Reshaping a nanobody against a DUF6974 domain

A helical surface that mixes oily side chains with acidic and basic ones poses a double problem: a binder must cover the nonpolar parts without burying a charge that has no partner. The target here, a DUF6974 domain-containing protein from Alphaproteobacteria, presents such a surface.

Target sequence: MTKLMNVTIQTFKTENEMELSISRWDGVKDQFMPLFRDAGLVRYSTSKVWNREGQFQLLHVFEYRDQEAAEACIPIWQKIETKWKEKIENVTSGYRGVLIDQFNFDHHHH

Starting nanobody sequence: QVQLQESGGGLVQAGGSLRLSCAASGSLSGDSTMGWYRQAPGKQREFVAISFEDLLLYAGSVKGRFTISRDNAKNTVYLQMNSLEPEDTAVYYCNVRDRGREYWGQGTQVTVSA

Computed backbone of the complex, before any changes:
Amino acid sequence: MTKLMNVTIQTFKTENEMELSISRWDGVKDQFMPLFRDAGLVRYSTSKVWNREGQFQLLHVFEYRDQEAAEACIPIWQKIETKWKEKIENVTSGYRGVLIDQFNFDHHHH
Amino acid sequence: QVQLQESGGGLVQAGGSLRLSCAASGSLSGDSTMGWYRQAPGKQREFVAISFEDLLLYAGSVKGRFTISRDNAKNTVYLQMNSLEPEDTAVYYCNVRDRGREYWGQGTQVTVSA
């Protein structure tokens, strides 16, 4: 199966809004993660962007099992994002790609 | 402290319906989530449905058959279960997360006979 990758940059107006968003997601994420896993999300990571001075950004990286999984997960993320914007002002910008090569040197999950 | 009281479980024949209720005692914030998980004998607990404000999401195995709803005035979440199958047999647990705390109900048994 051909894996799909999504990279989403989430930009906040202030550092406090970014930290609030991290805290709120931590408080609810366990309710959503089984749904995404069942739909075919293989890996999800979030990091603070450190090399964009003056900006407050989170980098979200999604690895999906295949196209069907990505299509199943995307509407769920869109609903969550809409609710997030109602409470915390933010802008998202993303890229989607087909995985054509991957190496895992330090850890094996099968 | 939040305390959860579940009700509505029981024995039903395949194709039947049940409605579960879970009332939360105490105050919940506007960012609280309420949802349902289930655990069949010998299996791990699995997600069923979640309500977060007006966002309603379901596990694929129950989508189209189960409906979650929430009455914020009563701090109560409901799970309407239609077209029940023997594979739905499990203990159903209410789950609430609010302000970094997680709460679980005691569980209510649902048994679906062929």
């Amino acid at each position: 199966m051909t894996k799909l990758m999504n990279v989403t940059i989430q930009t906040f107006k202030t550092e406090n809004e970014m930290e609030l968003s991290i805290s709120r997601w931590d408080g609810v994420k366990d309710q959503f993660m089984p749904l995404f896993r069942d739909a075919g999300l293989v890996r999800y990571s979030t990091s603070k962007v450190w090399n964009r001075e003056g900006q407050f950004q989170l980098l979200h990286v999604f690895e999906y099992r295949d196209q069907e999984a990505a299509e199943a997960c995307i509407p769920i993320w869109q609903k969550i994002e809409t609710k997030w914007k109602e409470k915390i002002e933010n802008v998202t910008s993303g890229y989607r790609g087909v995985l054509i090569d991957q190496f895992n040197f330090d850890h094996h999950h099968h | 402290q939040v305390q959860l009281q579940e009700s509505g479980g029981g024995l039903v024949q395949a194709g039947g319906s049940l409605r579960l209720s879970c009332a939360a005692s105490g105050s919940l914030s506007g960012d609280s989530t309420m949802g349902w998980y289930r655990q069949a004998p010998g299996k791990q607990r699995e997600f069923v449905a979640i309500s977060f404000e007006d966002l309603l999401l379901y596990a694929g195995s129950v989508k189209g058959r189960f409906t979650i709803s929430r009455d914020n005035a009563k701090n109560t979440v409901y799970l309407q279960m239609n077209s029940l199958e023997p594979e739905d047999t499990a203990v159903y647990y209410c789950n609430v997360r609010d302000r970094g705390r997680e709460y679980w109900g005691q569980g209510t048994q649902v048994t679906v006979s062929a």

Every structure and outcome below is computed, so a model's assessment of the interface, rather than an experiment, judges each mutant. Numbering runs sequentially along each chain, without an antibody scheme. Substitutions are always in the nanobody, mostly its CDR loops, and each mutant is built on and compared with the best design so far. Initially that is the starting nanobody, which the model cannot place reliably on the target.

The first mutant changes F to S at position 52 in CDR2 and R to L at position 97 in CDR3. Neither original residue has a known partner. The predicted effect is negative. Placement remains uncertain, and the loss of an aromatic ring cannot be separated from the loss of a positive charge.

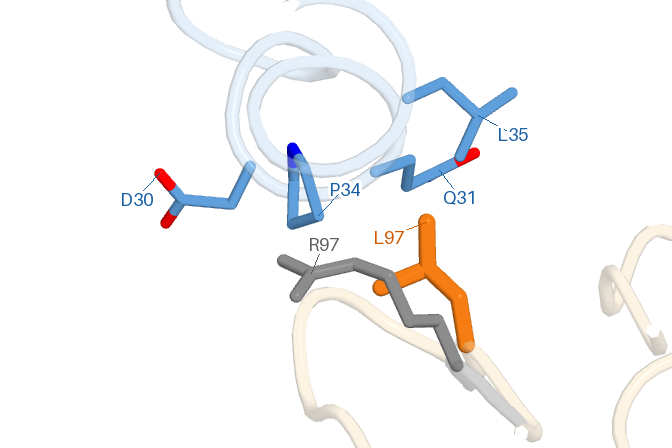
R to L at position 97 near target D30, Q31, P34 and L35, with the old binder overlaid on the new pose, the old side chain gray, the new one orange and target residues blue. Throughout, dashed lines are the polar contacts of just the one model drawn; some don't hold up in repeat predictions, and the text doesn't count them.

In CDR1, the next mutant takes D to N at position 31 and G to D at position 35, both without established contacts. Predicted affinity is about unchanged. One acid goes and another arrives, the binding mode stays unresolved, and neither substitution is kept.

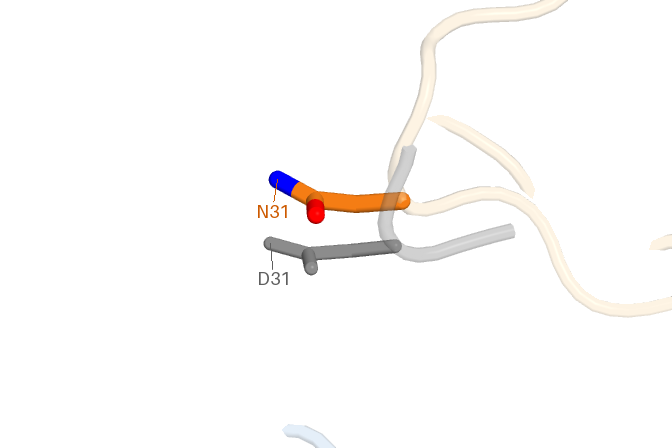
D to N at position 31, overlaid, with no target residue close enough to draw.

G to N at position 35 is then paired with L to N at position 57 in CDR2, whose surroundings are also undefined. This mutant scores below the start. Both positions gain a polar amide, but no dependable contacts show which one matters.

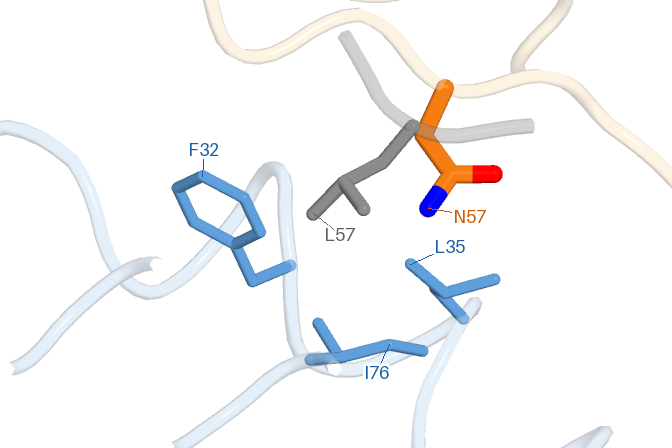
L to N at position 57 near target F32, L35 and I76.

Another pair, again at residues with unknown partners, is G to L at position 35 and F to M at position 52. By the model, the mutant is less likely to bind. Its orientation is still unclear. Leucine may crowd the space around the glycine, or flexible methionine may be a poor stand-in for a flat ring.

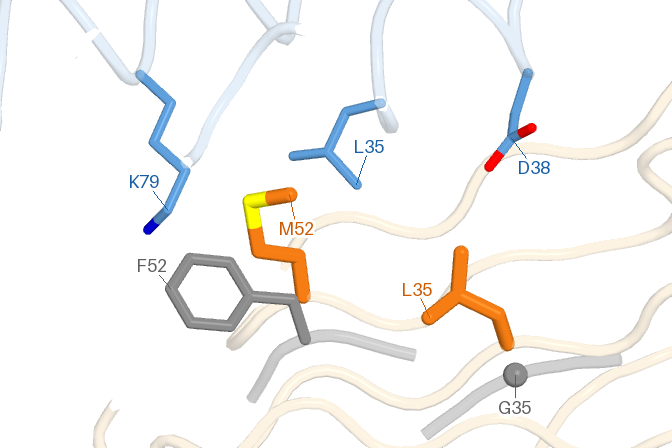
F to M at position 52 and G to L at position 35, overlaid, near target L35, D38 and K79.

Two CDR2 side chains with no assigned contacts shrink together: F to A at position 52 and L to S at position 55. Predicted affinity falls. No clear interface emerges, though the loop may have lost useful nonpolar surface.

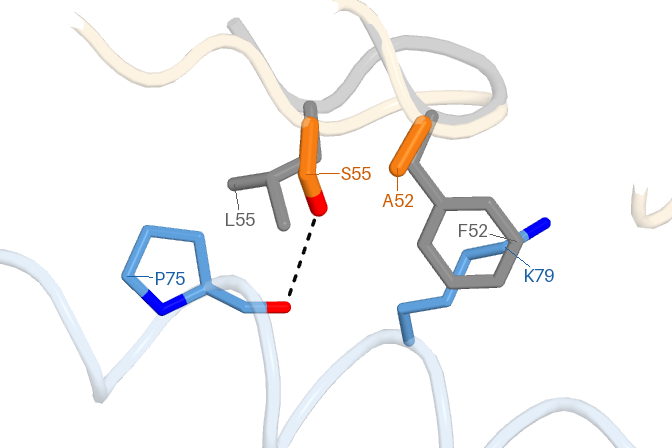
F to A at position 52 and L to S at position 55, overlaid, near target P75 and K79.

R to Y at position 97 comes alone, replacing the arginine of unknown role with an aromatic side chain. The mutant scores about level with the start and is set aside. With the complex still ill defined, the model shows no preference between these two large residues.

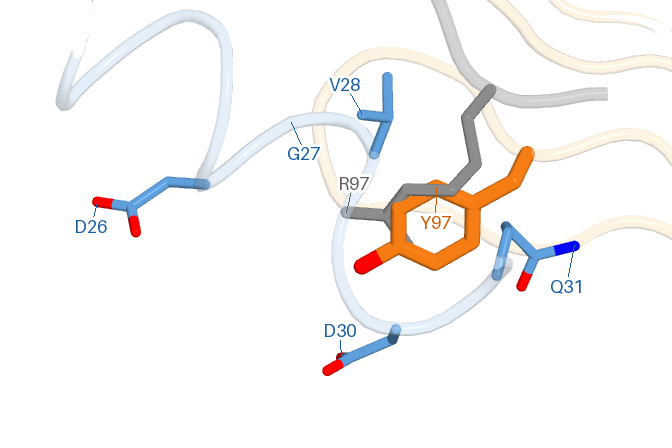
R to Y at position 97 near target D26, G27, V28, D30 and Q31.

The same R to Y at position 97 is next combined with E to W at position 53, a CDR2 acid with no identified partner. Here the predicted effect is negative. Since the tyrosine alone is neutral, suspicion falls on trading the acid for a bulky ring, although there is no trustworthy structure to explain it.

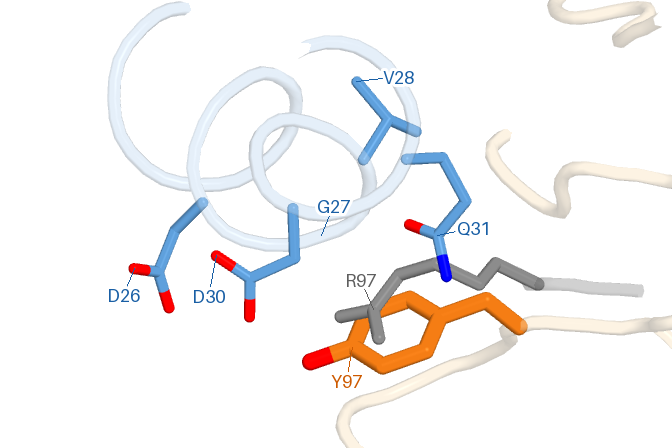
R to Y at position 97 in the double mutant, near target G27, D30 and Q31.

T to R at position 33 in CDR1 accompanies F to T at position 52, with the original contacts again unknown. The result scores below the start and remains hard to place. Every replacement of the nanobody's F52 so far has lost ground, which suggests that the ring matters, but each has come with a second substitution.

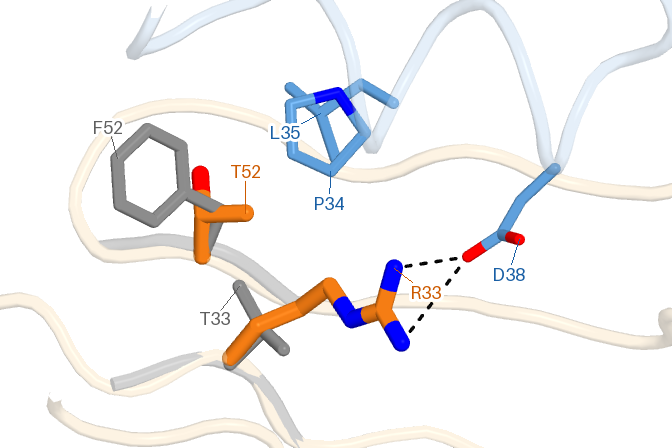
T to R at position 33 and F to T at position 52, overlaid, near target P34, L35 and D38.

G to N at position 35 returns alongside I to Y at position 50, a CDR2 residue not yet tied to any part of the target. Modelled affinity drops. Both side chains grow, so crowding is possible, but the geometry is too uncertain to tell.

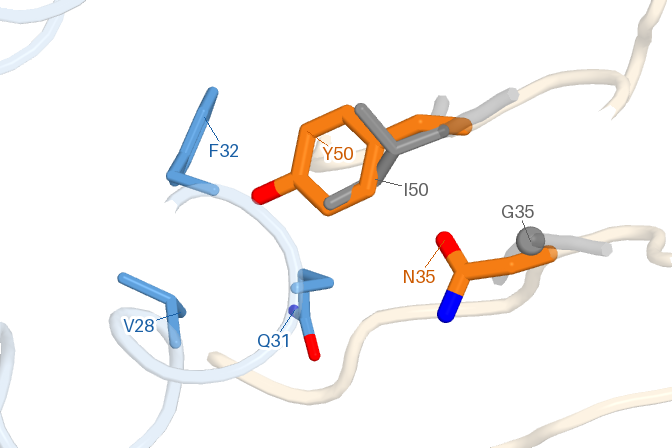
I to Y at position 50 and G to N at position 35 near target V28, Q31 and F32.

Neighboring acids with undetermined partners change next: E to V at position 53 and D to E at position 54. The model rates binding as less likely. One charge disappears and the other gains reach, and no reliable pose separates their effects.

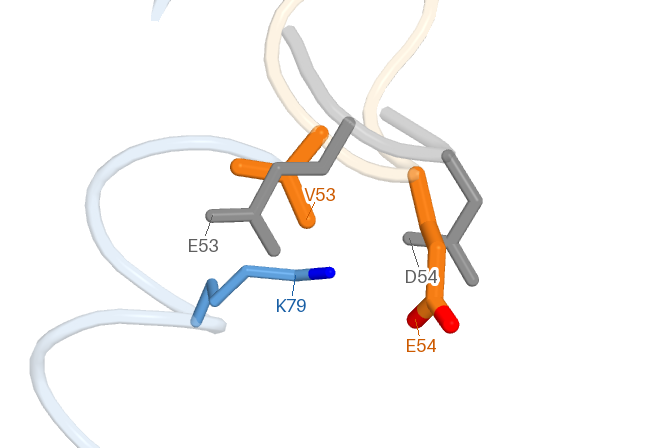
E to V at position 53 and D to E at position 54, overlaid, near target K79.

D to G at position 31 and E to H at position 53 remove two acids, neither with a known contact. Predicted affinity declines, and the docking stays ambiguous. As with tryptophan and valine, the result is consistent with a preference for an acid at position 53.

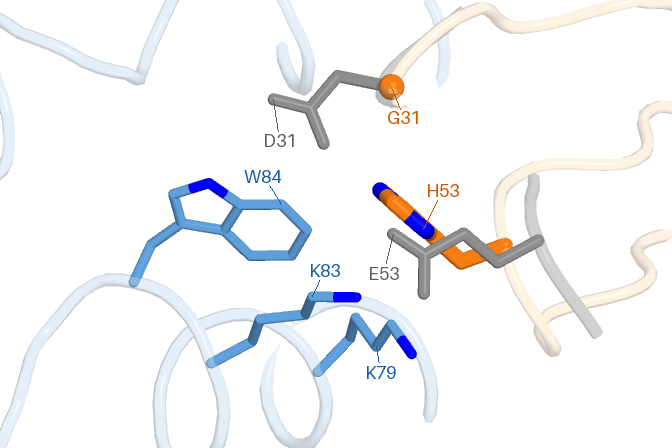
E to H at position 53 and D to G at position 31, overlaid, near target K79, K83 and W84.

Within CDR2, L to N at position 55 joins A to V at position 59, both still without mapped contacts. This mutant scores below the start, which remains the best design so far. No firm pose explains it, though position 55 has again exchanged leucine for a polar residue.

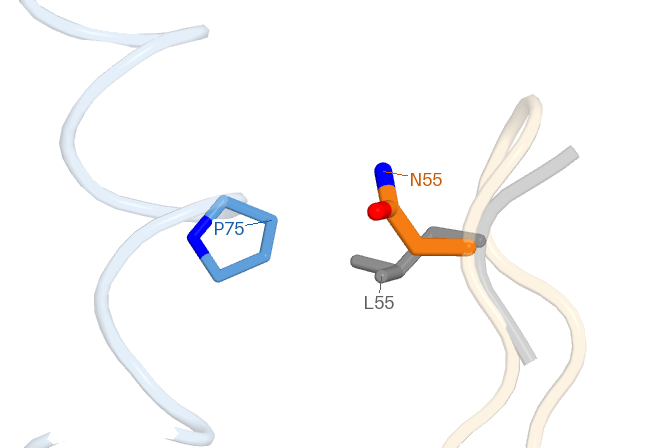
L to N at position 55, overlaid, near target P75.

The same loop then takes I to M at position 50 and A to R at position 59, starting once more from unknown contacts. Predicted affinity rises sharply, and both substitutions are carried forward. The model now settles on a pose, in which the nanobody's M50 rests against target Q31 and F32 while its R59 forms a salt bridge with target D38. Arginine offers reach and charge that alanine lacks, so it plausibly anchors the loop, but this pair alone cannot assign the credit.

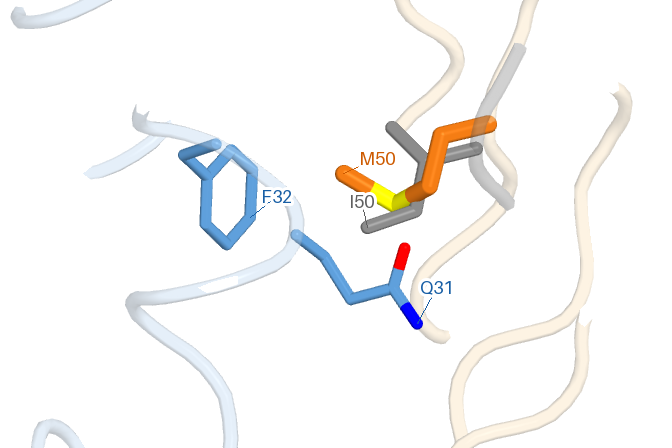
I to M at position 50 beside target Q31 and F32.

On that background come M to I at position 50 and E to D at position 102 in CDR3. The methionine lies against target Q31 and F32, and the glutamate only grazes Q31. The predicted effect is positive, making this the best design so far. The restored isoleucine covers the same two residues, while the shorter aspartate hydrogen-bonds to Q31. Methionine is evidently dispensable here, which points toward R59 as the source of the earlier gain.

The interface also shifts. In the nanobody framework, Y37 gains a hydrogen bond to the backbone of target Q31 and touches P34, and the backbone of R45 hydrogen-bonds to target R37. Meanwhile, nanobody T33 loses its hydrogen bond and packing with Q31, and E53 stops leaning on target K83. The benefit may come from this reseating, and it cannot be pinned on either substitution.

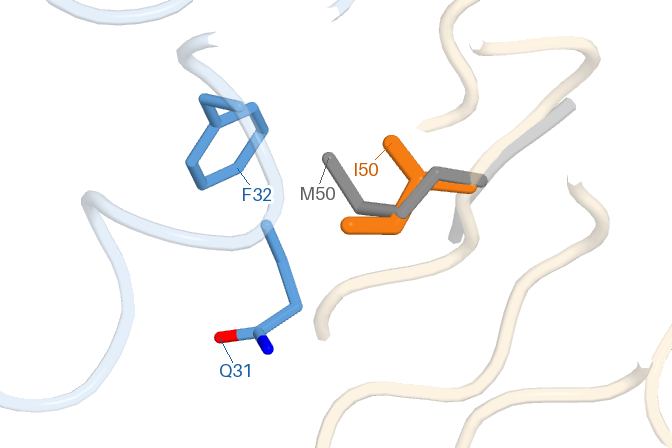
M to I at position 50 beside target Q31 and F32.

L to E at position 55 puts an acid in place of a leucine that contacts target I80. By the model, the mutant is much less likely to bind, and it is discarded. The well-defined pose is lost. Target K79 and K83 lie nearby and might seem to welcome an acid, but covering I80 probably requires a nonpolar side chain. The serine and asparagine mutants at this position fit that reading.

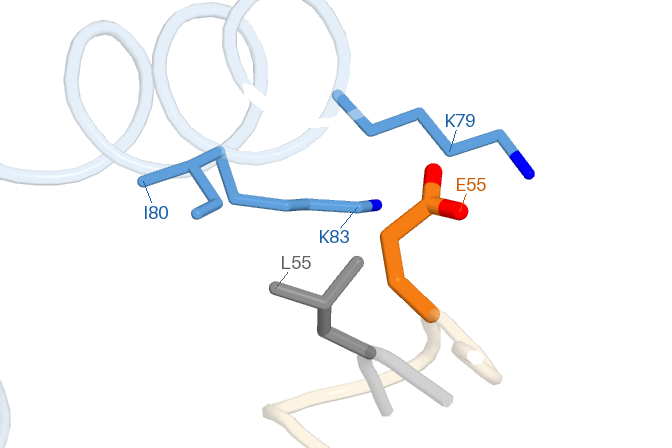
L to E at position 55 near target K79, I80 and K83.

S to A at position 29 removes a hydroxyl from a CDR1 residue that makes no lasting contact with the target. The mutant scores far above the best design so far and replaces it. Alanine has no persistent contact either, although nanobody L55 now also touches target K83. The contacts do little to explain so large an effect, which may arise indirectly through loop shape.

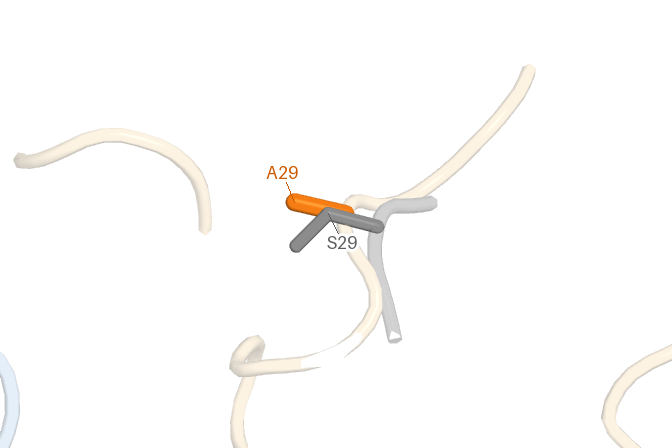
S to A at position 29, with no target residue close enough to draw.

This is the best design overall, with a confidently modelled interface and a predicted affinity far above the start. It retains S to A at position 29, A to R at position 59 and E to D at position 102.

Final nanobody sequence: QVQLQESGGGLVQAGGSLRLSCAASGSLAGDSTMGWYRQAPGKQREFVAISFEDLLLYRGSVKGRFTISRDNAKNTVYLQMNSLEPEDTAVYYCNVRDRGRDYWGQGTQVTVSA

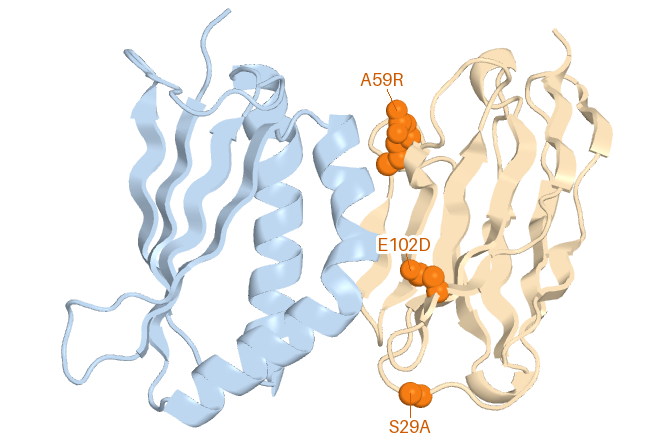
The final complex, with the target pale blue, the nanobody pale orange and side chains that differ from the start as orange spheres.

For this target, the predictions favor a nonpolar center supplied largely by CDR2. Nanobody I50 covers target Q31 and F32, aromatic F52 covers R24, V28 and F32, L55 covers K79, I80 and K83, and L57 covers L35, I76, K79 and I80. The nanobody's framework aromatics Y37 and F47 extend this surface over target P34.

Around that center, the model favors matched charges and hydrogen bonds. Nanobody R59 pairs with target D38, E53 with R24 and K87, and D54 with K83, while D102 and R97 hydrogen-bond to target Q31 and the G27 backbone, respectively. Away from direct contact, it prefers alanine to serine at position 29. The clearest thing to avoid is an acid at position 55. Evidence from double mutants argues more tentatively against polar residues at 55 or 57, losing the ring at 52, or removing the acid at 53.